Researcher: The target is a Streptomyces FAD-binding FR-type domain-containing protein: MTMTPAEAPSPEVQIVQVDATGTALLAVVVRCLATTRLGARFRCSSPDGQAVDLVLAEIRRYPQVPVDEVDPPHGARLVLTGAGADDLHFKPGDVLRGTNPTP

The starting antibody Fv, numbered sequentially along its heavy (HC) and light (LC) chains, is: VH: QVQLVQSGAEVKKPGASVKVSCKASGYTFTSYSIHWVRQAPGQGLEWMGYIKPGDGTAKYNEKFRGKATMTSDTSASTAYMELSSLRSDDTAVYYCARIESYPKDTYYWGQGTTVTVSS VL: DIVMTQSPSTLSASVGDRVTITCKASQDVYNFLAWYQQKPGKAPKLLISDATSLQSGVPSRFSGSGSGTEFTLTISSLQPDDFATYFCQQYYSRQATFGQGTKLEIK

Modeller: All structures and binding outcomes here are computed, and none is measured.

Researcher: HC Tyr50 rests against target Asp71 and hydrogen-bonds to it. For HC Y50K, which way does predicted binding move?

Modeller: Sharply downward. The complex has no reliable modelled arrangement. Lysine might seem a good partner for aspartate, but its charge probably cannot replace a rigid ring and well-placed hydroxyl. The start remains the working design.

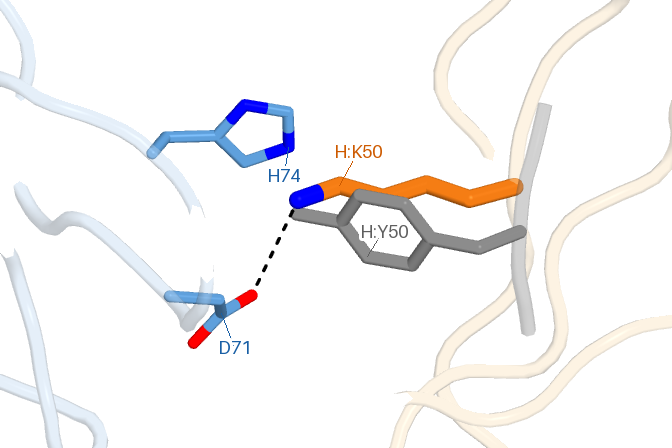
HC Y50K beside target Asp71 and His74, with the old side chain gray, the new one orange and target residues blue. Here and below, any dashes link polar atoms that lie close in one sampled model; the description keeps to bonds found in a majority of the models.

Researcher: LC Phe32 lies against target Val16, Arg31, His74 and Gly75. Is LC F32S a downgrade from the working design?

Modeller: Yes, a large predicted downgrade. The binder's placement becomes uncertain, perhaps because small, polar serine leaves that patch uncovered.

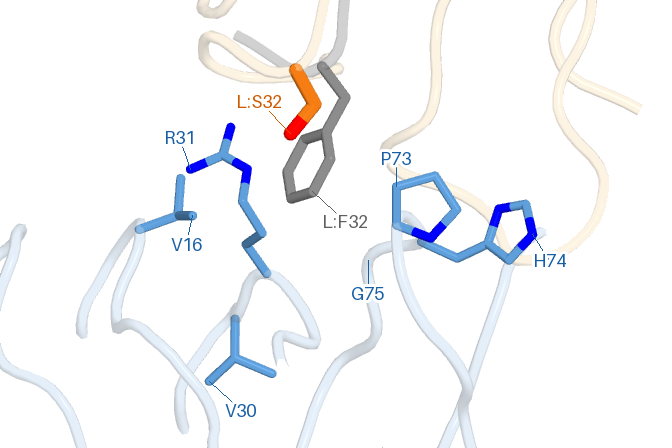
LC F32S overlaid on the earlier pose, near target Val16, Arg31, His74 and Gly75.

Researcher: True or false: LC F32E, replacing the same ring, costs some predicted binding.

Modeller: True, much predicted binding is lost, and no dependable arrangement emerges. Despite target Arg31 nearby, this spot seems to prefer a nonpolar side chain to an acid.

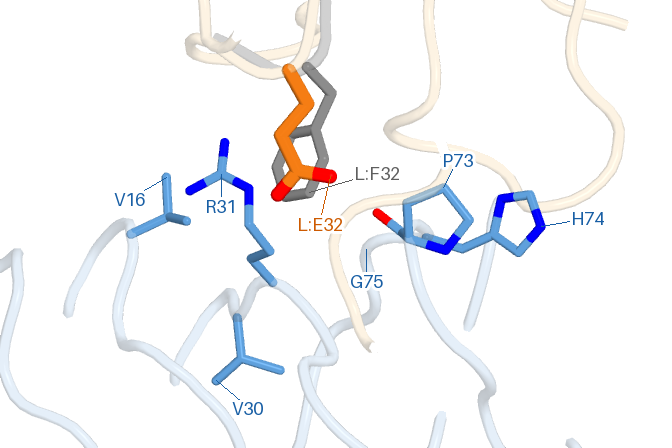
LC F32E overlaid on the earlier pose, near target Val16, Arg31 and His74.

Researcher: Take HC T30L and S101Y with LC N31Q and R94H. HC Thr30 has no steady contact, HC Ser101 grazes target Arg31, LC Asn31 hydrogen-bonds to that arginine, and LC Arg94 sits near the like-charged target Arg61. Would these swaps compromise the hold?

Modeller: Yes, the predicted hold is far weaker. The binder has no clear placement, and no swap can be blamed individually.

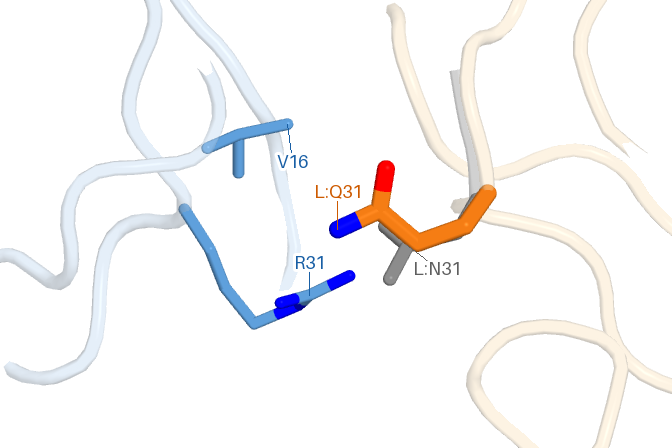
LC N31Q overlaid on the earlier pose, near target Val16 and Arg31.

Researcher: LC F32Y adds a hydroxyl to the ring touching target Val16, Arg31, His74 and Gly75. Does it reduce affinity?

Modeller: Yes, predicted affinity falls steeply. The new contacts are unresolved, but the site may lack room or a partner for the hydroxyl.

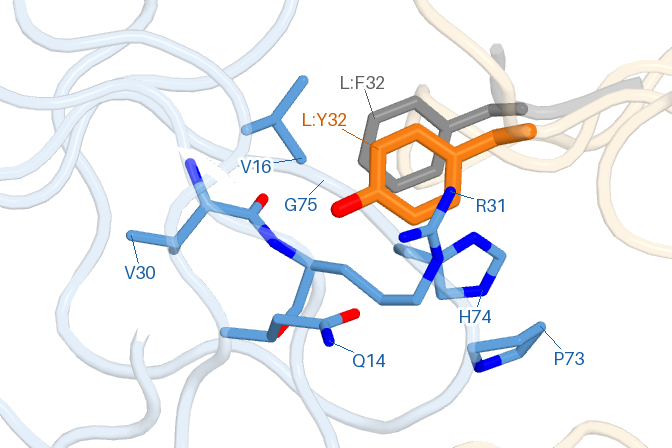
LC F32Y overlaid on the earlier pose, near target Gln14, Val16 and Arg31.

Researcher: LC Tyr92 leans on target Tyr62 and Gly75, with a backbone-to-backbone hydrogen bond to the latter. Does LC Y92V make the binder less sticky?

Modeller: Yes, far less sticky in the prediction, with no settled orientation. Valine is probably too short to cover target Tyr62 as the ring does.

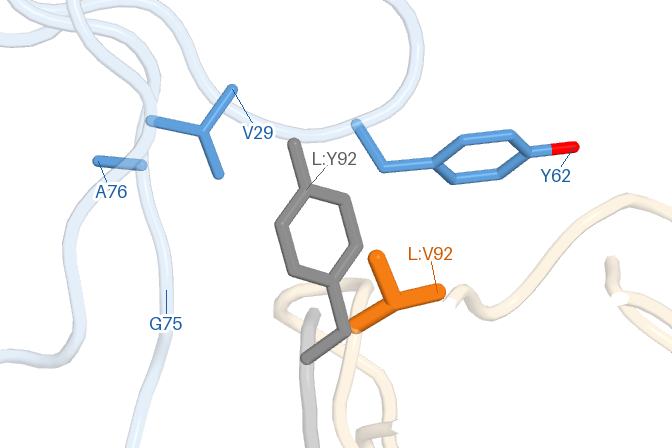
LC Y92V overlaid on the earlier pose, near target Tyr62 and Gly75.

Researcher: LC F32W enlarges the ring that meets target Val16, Arg31, His74 and Gly75. In which direction does binding change, if any?

Modeller: Downward; predicted binding deteriorates greatly. There is no trustworthy structure to inspect, but tryptophan and tyrosine together suggest little tolerance for extra bulk here.

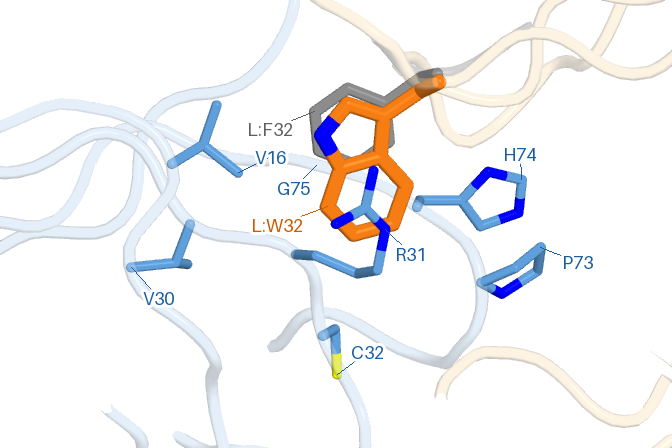
LC F32W overlaid on the earlier pose, near target Val16, Arg31, Cys32 and His74.

Researcher: Consider HC H35W with LC Y30T, F32G and Y92R. HC His35 brushes target His74, and LC Tyr30 covers target Val16, Gln17 and Val29. LC Phe32 and Tyr92 make the contacts just described. Is this design a downgrade?

Modeller: Yes, a predicted downgrade, with uncertain docking. Removing three contacting LC rings plausibly hurts, though the effects cannot be separated. The start is still the working design.

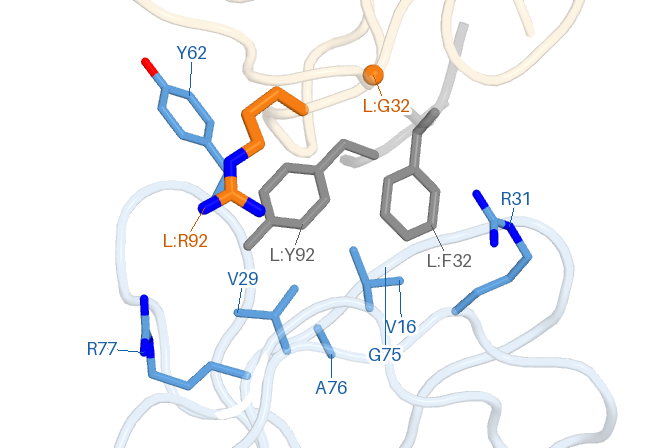
LC Y92R and F32G overlaid on the earlier pose, near target Val16, Arg31, Tyr62 and Gly75.

Researcher: HC Asp105 has no lasting target contact. True or false: HC D105T costs some predicted binding.

Modeller: False; predicted binding rises greatly. HC Thr105 meets target Pro73 and HC Ser101 settles against target Leu33, while LC Asn31 loses its hydrogen bond to target Arg31. Removing a charge probably lets the HC CDR3 loop lie against this nonpolar surface. This becomes the working design.

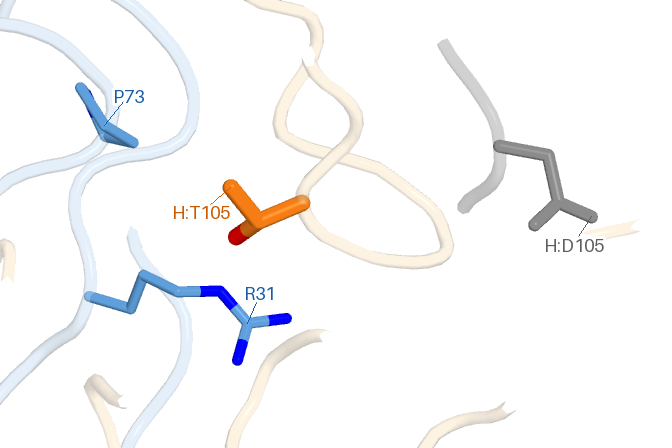
HC D105T near target Arg31 and Pro73, with the old binder overlaid on the new pose.

Researcher: Now take HC T30K, I99F and Y102K with LC F32I. HC Thr30 skims target Ala6, HC Ile99 touches target Pro73, and HC Tyr102 touches target Leu33. LC Phe32 still meets target Val16, Arg31, His74 and Gly75. Would these swaps compromise the hold?

Modeller: Unlikely; the predicted hold tightens. HC Phe99 spans target Pro72 and Pro73. HC Lys102 keeps target Leu33 and adds a salt bridge to target Glu12. HC Lys30 has no stable contact, and LC Ile32 retains only target Arg31. The added contacts may outweigh those lost, but no swap earns the credit alone. All four join the working design.

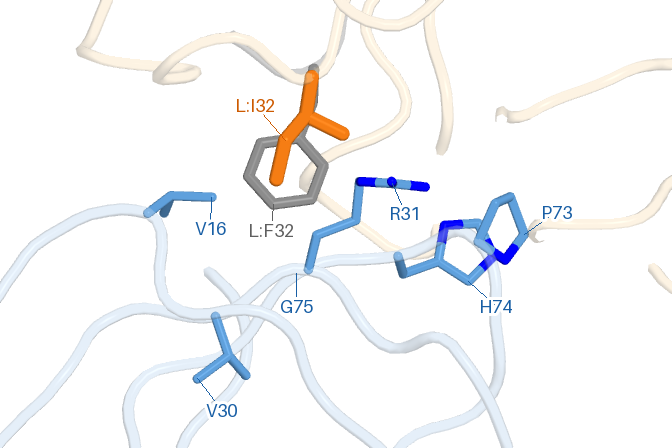
LC F32I beside target Val16, Arg31, His74 and Gly75.

Researcher: LC Tyr30 covers target Val16, Gln17 and Val29. Does LC Y30S reduce affinity?

Modeller: Yes, computed affinity drops sharply. The serine only grazes target Val16, and HC Lys102 now sits near the like-charged target Arg97. Uncovering the valines is the likely cost, so the tyrosine stays.

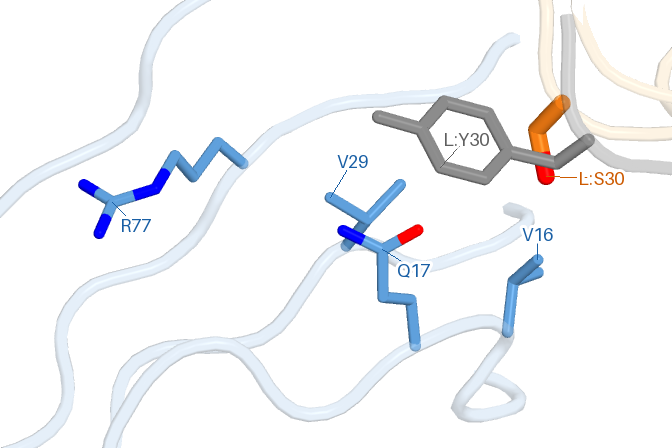
LC Y30S beside target Val16, Gln17 and Val29.

Researcher: Consider HC Y50R and S101W with LC D50M and Y91V. HC Tyr50 hydrogen-bonds to target Asp71, and LC Asp50 forms a salt bridge with target Arg31. HC Ser101 and LC Tyr91 touch target Leu33 and Pro73 respectively, their backbones bonding to target Arg31 and His74. Does the binder become less sticky?

Modeller: Yes, it is predicted to be far less sticky and cannot be placed reliably. Losing the hydrogen-bonding tyrosine and the salt bridge could both matter, but neither is isolated.

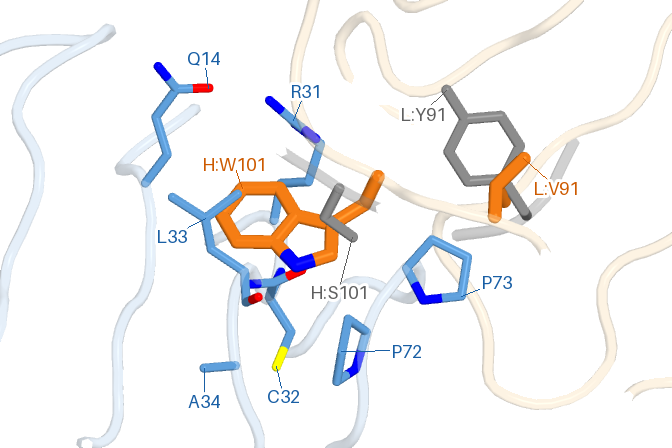
HC S101W and LC Y91V overlaid on the earlier pose, near target Arg31, Leu33 and Pro73.

Researcher: HC Lys102 pairs with target Glu12 and lies along target Leu33. Which way does HC K102H move binding?

Modeller: Neither way appreciably, by prediction. Histidine keeps target Leu33 but loses Glu12, suggesting that the salt bridge adds little. The working design keeps lysine.

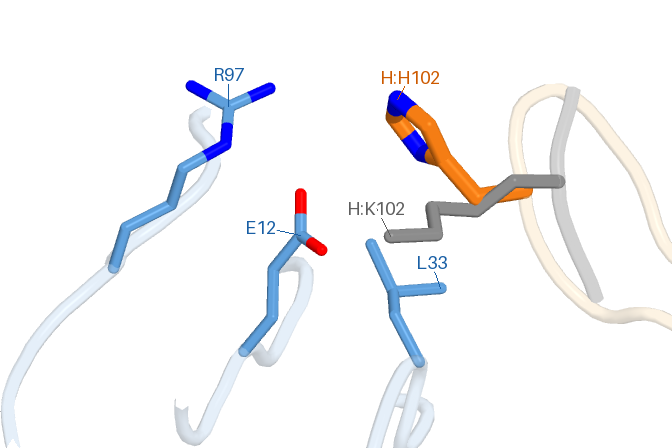
HC K102H beside target Glu12, Leu33 and Arg97.

Researcher: Take LC Q27G, Y30F, N31G and I32R. LC Gln27 touches target Tyr62, LC Tyr30 covers target Val16, Gln17 and Val29, LC Asn31 brushes target Val16, and LC Ile32 meets target Arg31. Is this a downgrade?

Modeller: Yes, a large predicted one, with no convincing docked structure. An arginine facing target Arg31 may be repelled, and the glycines may loosen the loop, though their shares are unknown.

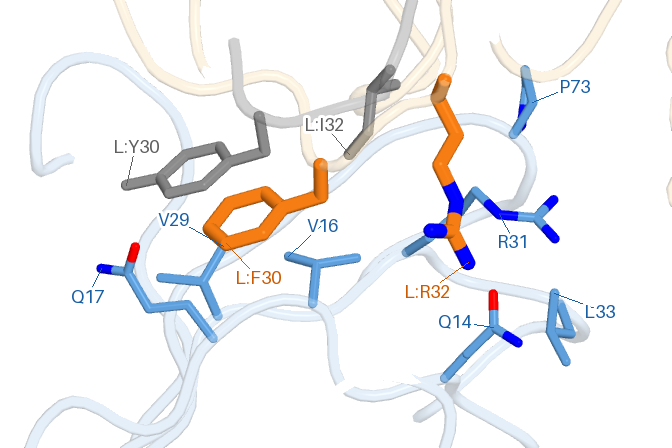
LC Y30F and I32R overlaid on the earlier pose, near target Val16, Gln17, Val29 and Arg31.

Researcher: HC Ser101 touches target Leu33, and its backbone hydrogen-bonds to target Arg31. True or false: HC S101I costs some predicted binding.

Modeller: True, predicted binding declines. Isoleucine reaches target Leu33, Pro72 and Pro73, but the hydrogen bond disappears. Its branched bulk may shift the backbone out of position.

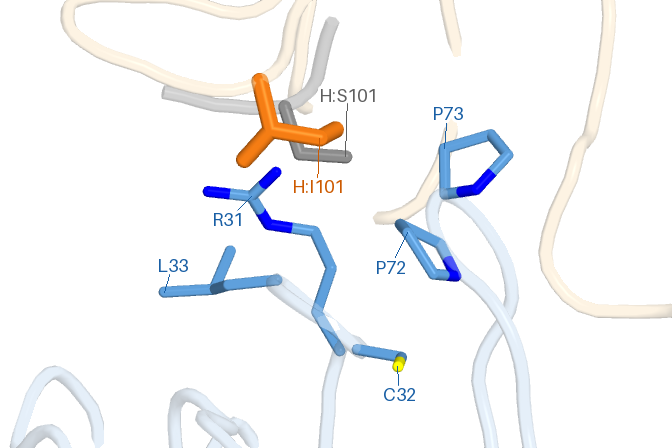
HC S101I beside target Arg31, Leu33, Pro72 and Pro73.

Researcher: Would LC Y92N, replacing the ring against target Tyr62 and Gly75, compromise the hold?

Modeller: Yes, the modelled hold weakens. Asparagine keeps the backbone hydrogen bond to target Gly75 but loses the packing. As with valine, the missing ring seems to matter.

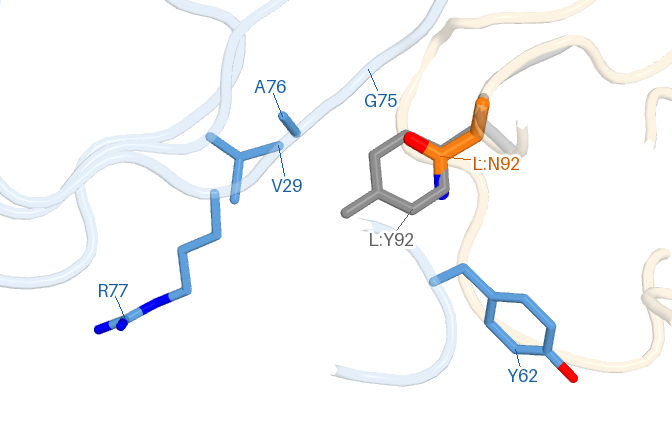
LC Y92N beside target Tyr62 and Gly75.

Researcher: LC Asp28 only skims target Gln17. Does LC D28N reduce affinity?

Modeller: No, predicted affinity stays about level. Asparagine makes no persistent contact, so this position is probably peripheral. The working design keeps aspartate.

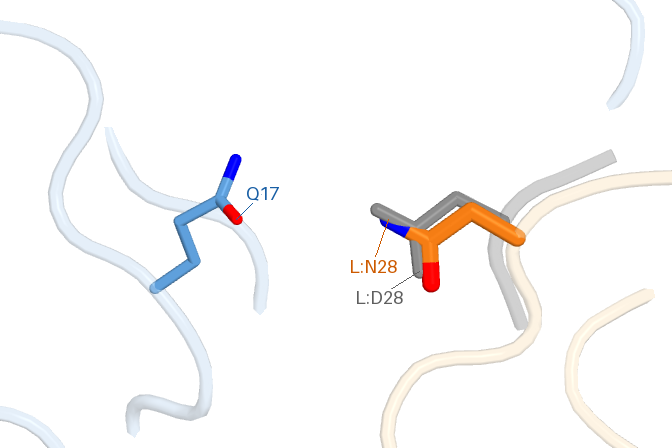
LC D28N beside target Gln17.

Researcher: Consider HC S33T and K102Y with LC R94Y and Q95Y. HC Ser33 and LC Gln95 lack steady contacts, HC Lys102 meets target Glu12 and Leu33, and LC Arg94 touches target His74 near target Arg61. Does the binder become less sticky?

Modeller: Yes, less sticky in the prediction. LC Tyr94 contacts target Arg61, Val70 and His74 and hydrogen-bonds to the backbone of target Asp71. HC Tyr102 keeps only target Leu33, HC Thr33 grazes target Pro72, and LC Tyr95 finds no steady partner. These contacts do not explain the decline, and the swaps are not kept.

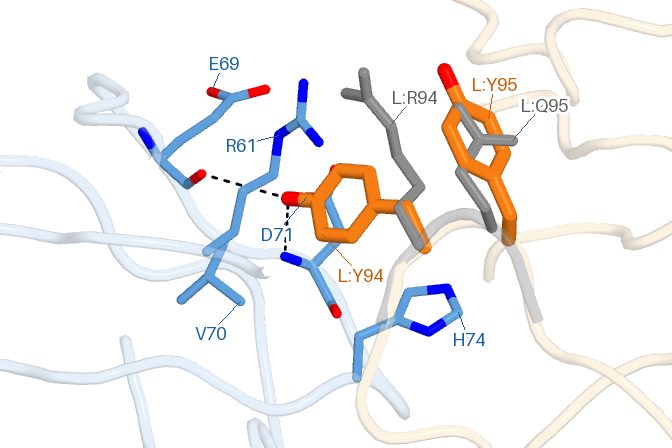
LC R94Y and Q95Y beside target Arg61, Val70, Asp71 and His74.

Researcher: Which design is best overall?

Modeller: The one carrying HC T30K, I99F, Y102K and D105T with LC F32I. Its predicted binding is far better than the start's, and its interface is modelled confidently: VH: QVQLVQSGAEVKKPGASVKVSCKASGYTFKSYSIHWVRQAPGQGLEWMGYIKPGDGTAKYNEKFRGKATMTSDTSASTAYMELSSLRSDDTAVYYCARFESKPKTTYYWGQGTTVTVSS VL: DIVMTQSPSTLSASVGDRVTITCKASQDVYNILAWYQQKPGKAPKLLISDATSLQSGVPSRFSGSGSGTEFTLTISSLQPDDFATYFCQQYYSRQATFGQGTKLEIK

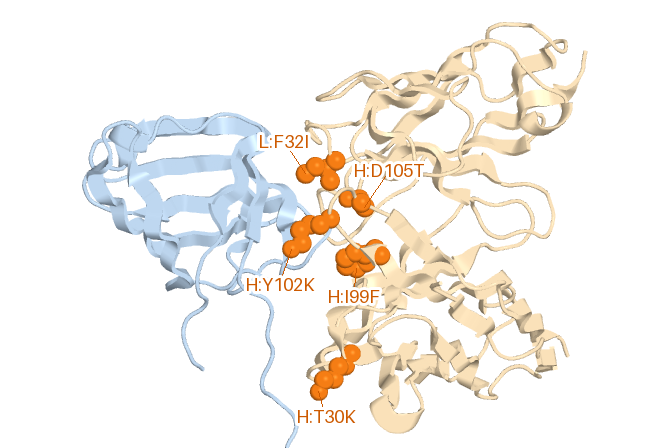
The whole final complex, with the target pale blue, the binder pale orange and side chains that differ from the start as orange spheres.

Researcher: What does this target want from a binder?

Modeller: The predictions favor tyrosines at HC 50 against target Asp71, LC 30 over target Val16 and Val29, and LC 92 against target Tyr62. They favor neutral threonine over aspartate at HC 105 and small serine over isoleucine at HC 101. In the best design both hydrogen-bond to target Arg31, the serine through its backbone.

That design also pairs LC Asp50 with target Arg31 and HC Lys52 with target Glu69 and Asp71, and sets the rings of HC Phe99 and LC Tyr91 against target Pro73, though none of these is varied alone. LC 32 appears to suit a nonpolar side chain, either phenylalanine or, alongside other swaps, isoleucine. HC 102 accepts lysine or histidine against target Leu33.

The predictions argue against polar, charged or larger residues at LC 32, against stripping the key tyrosine rings, and against trading the HC 101 backbone hydrogen bond for extra nonpolar contact.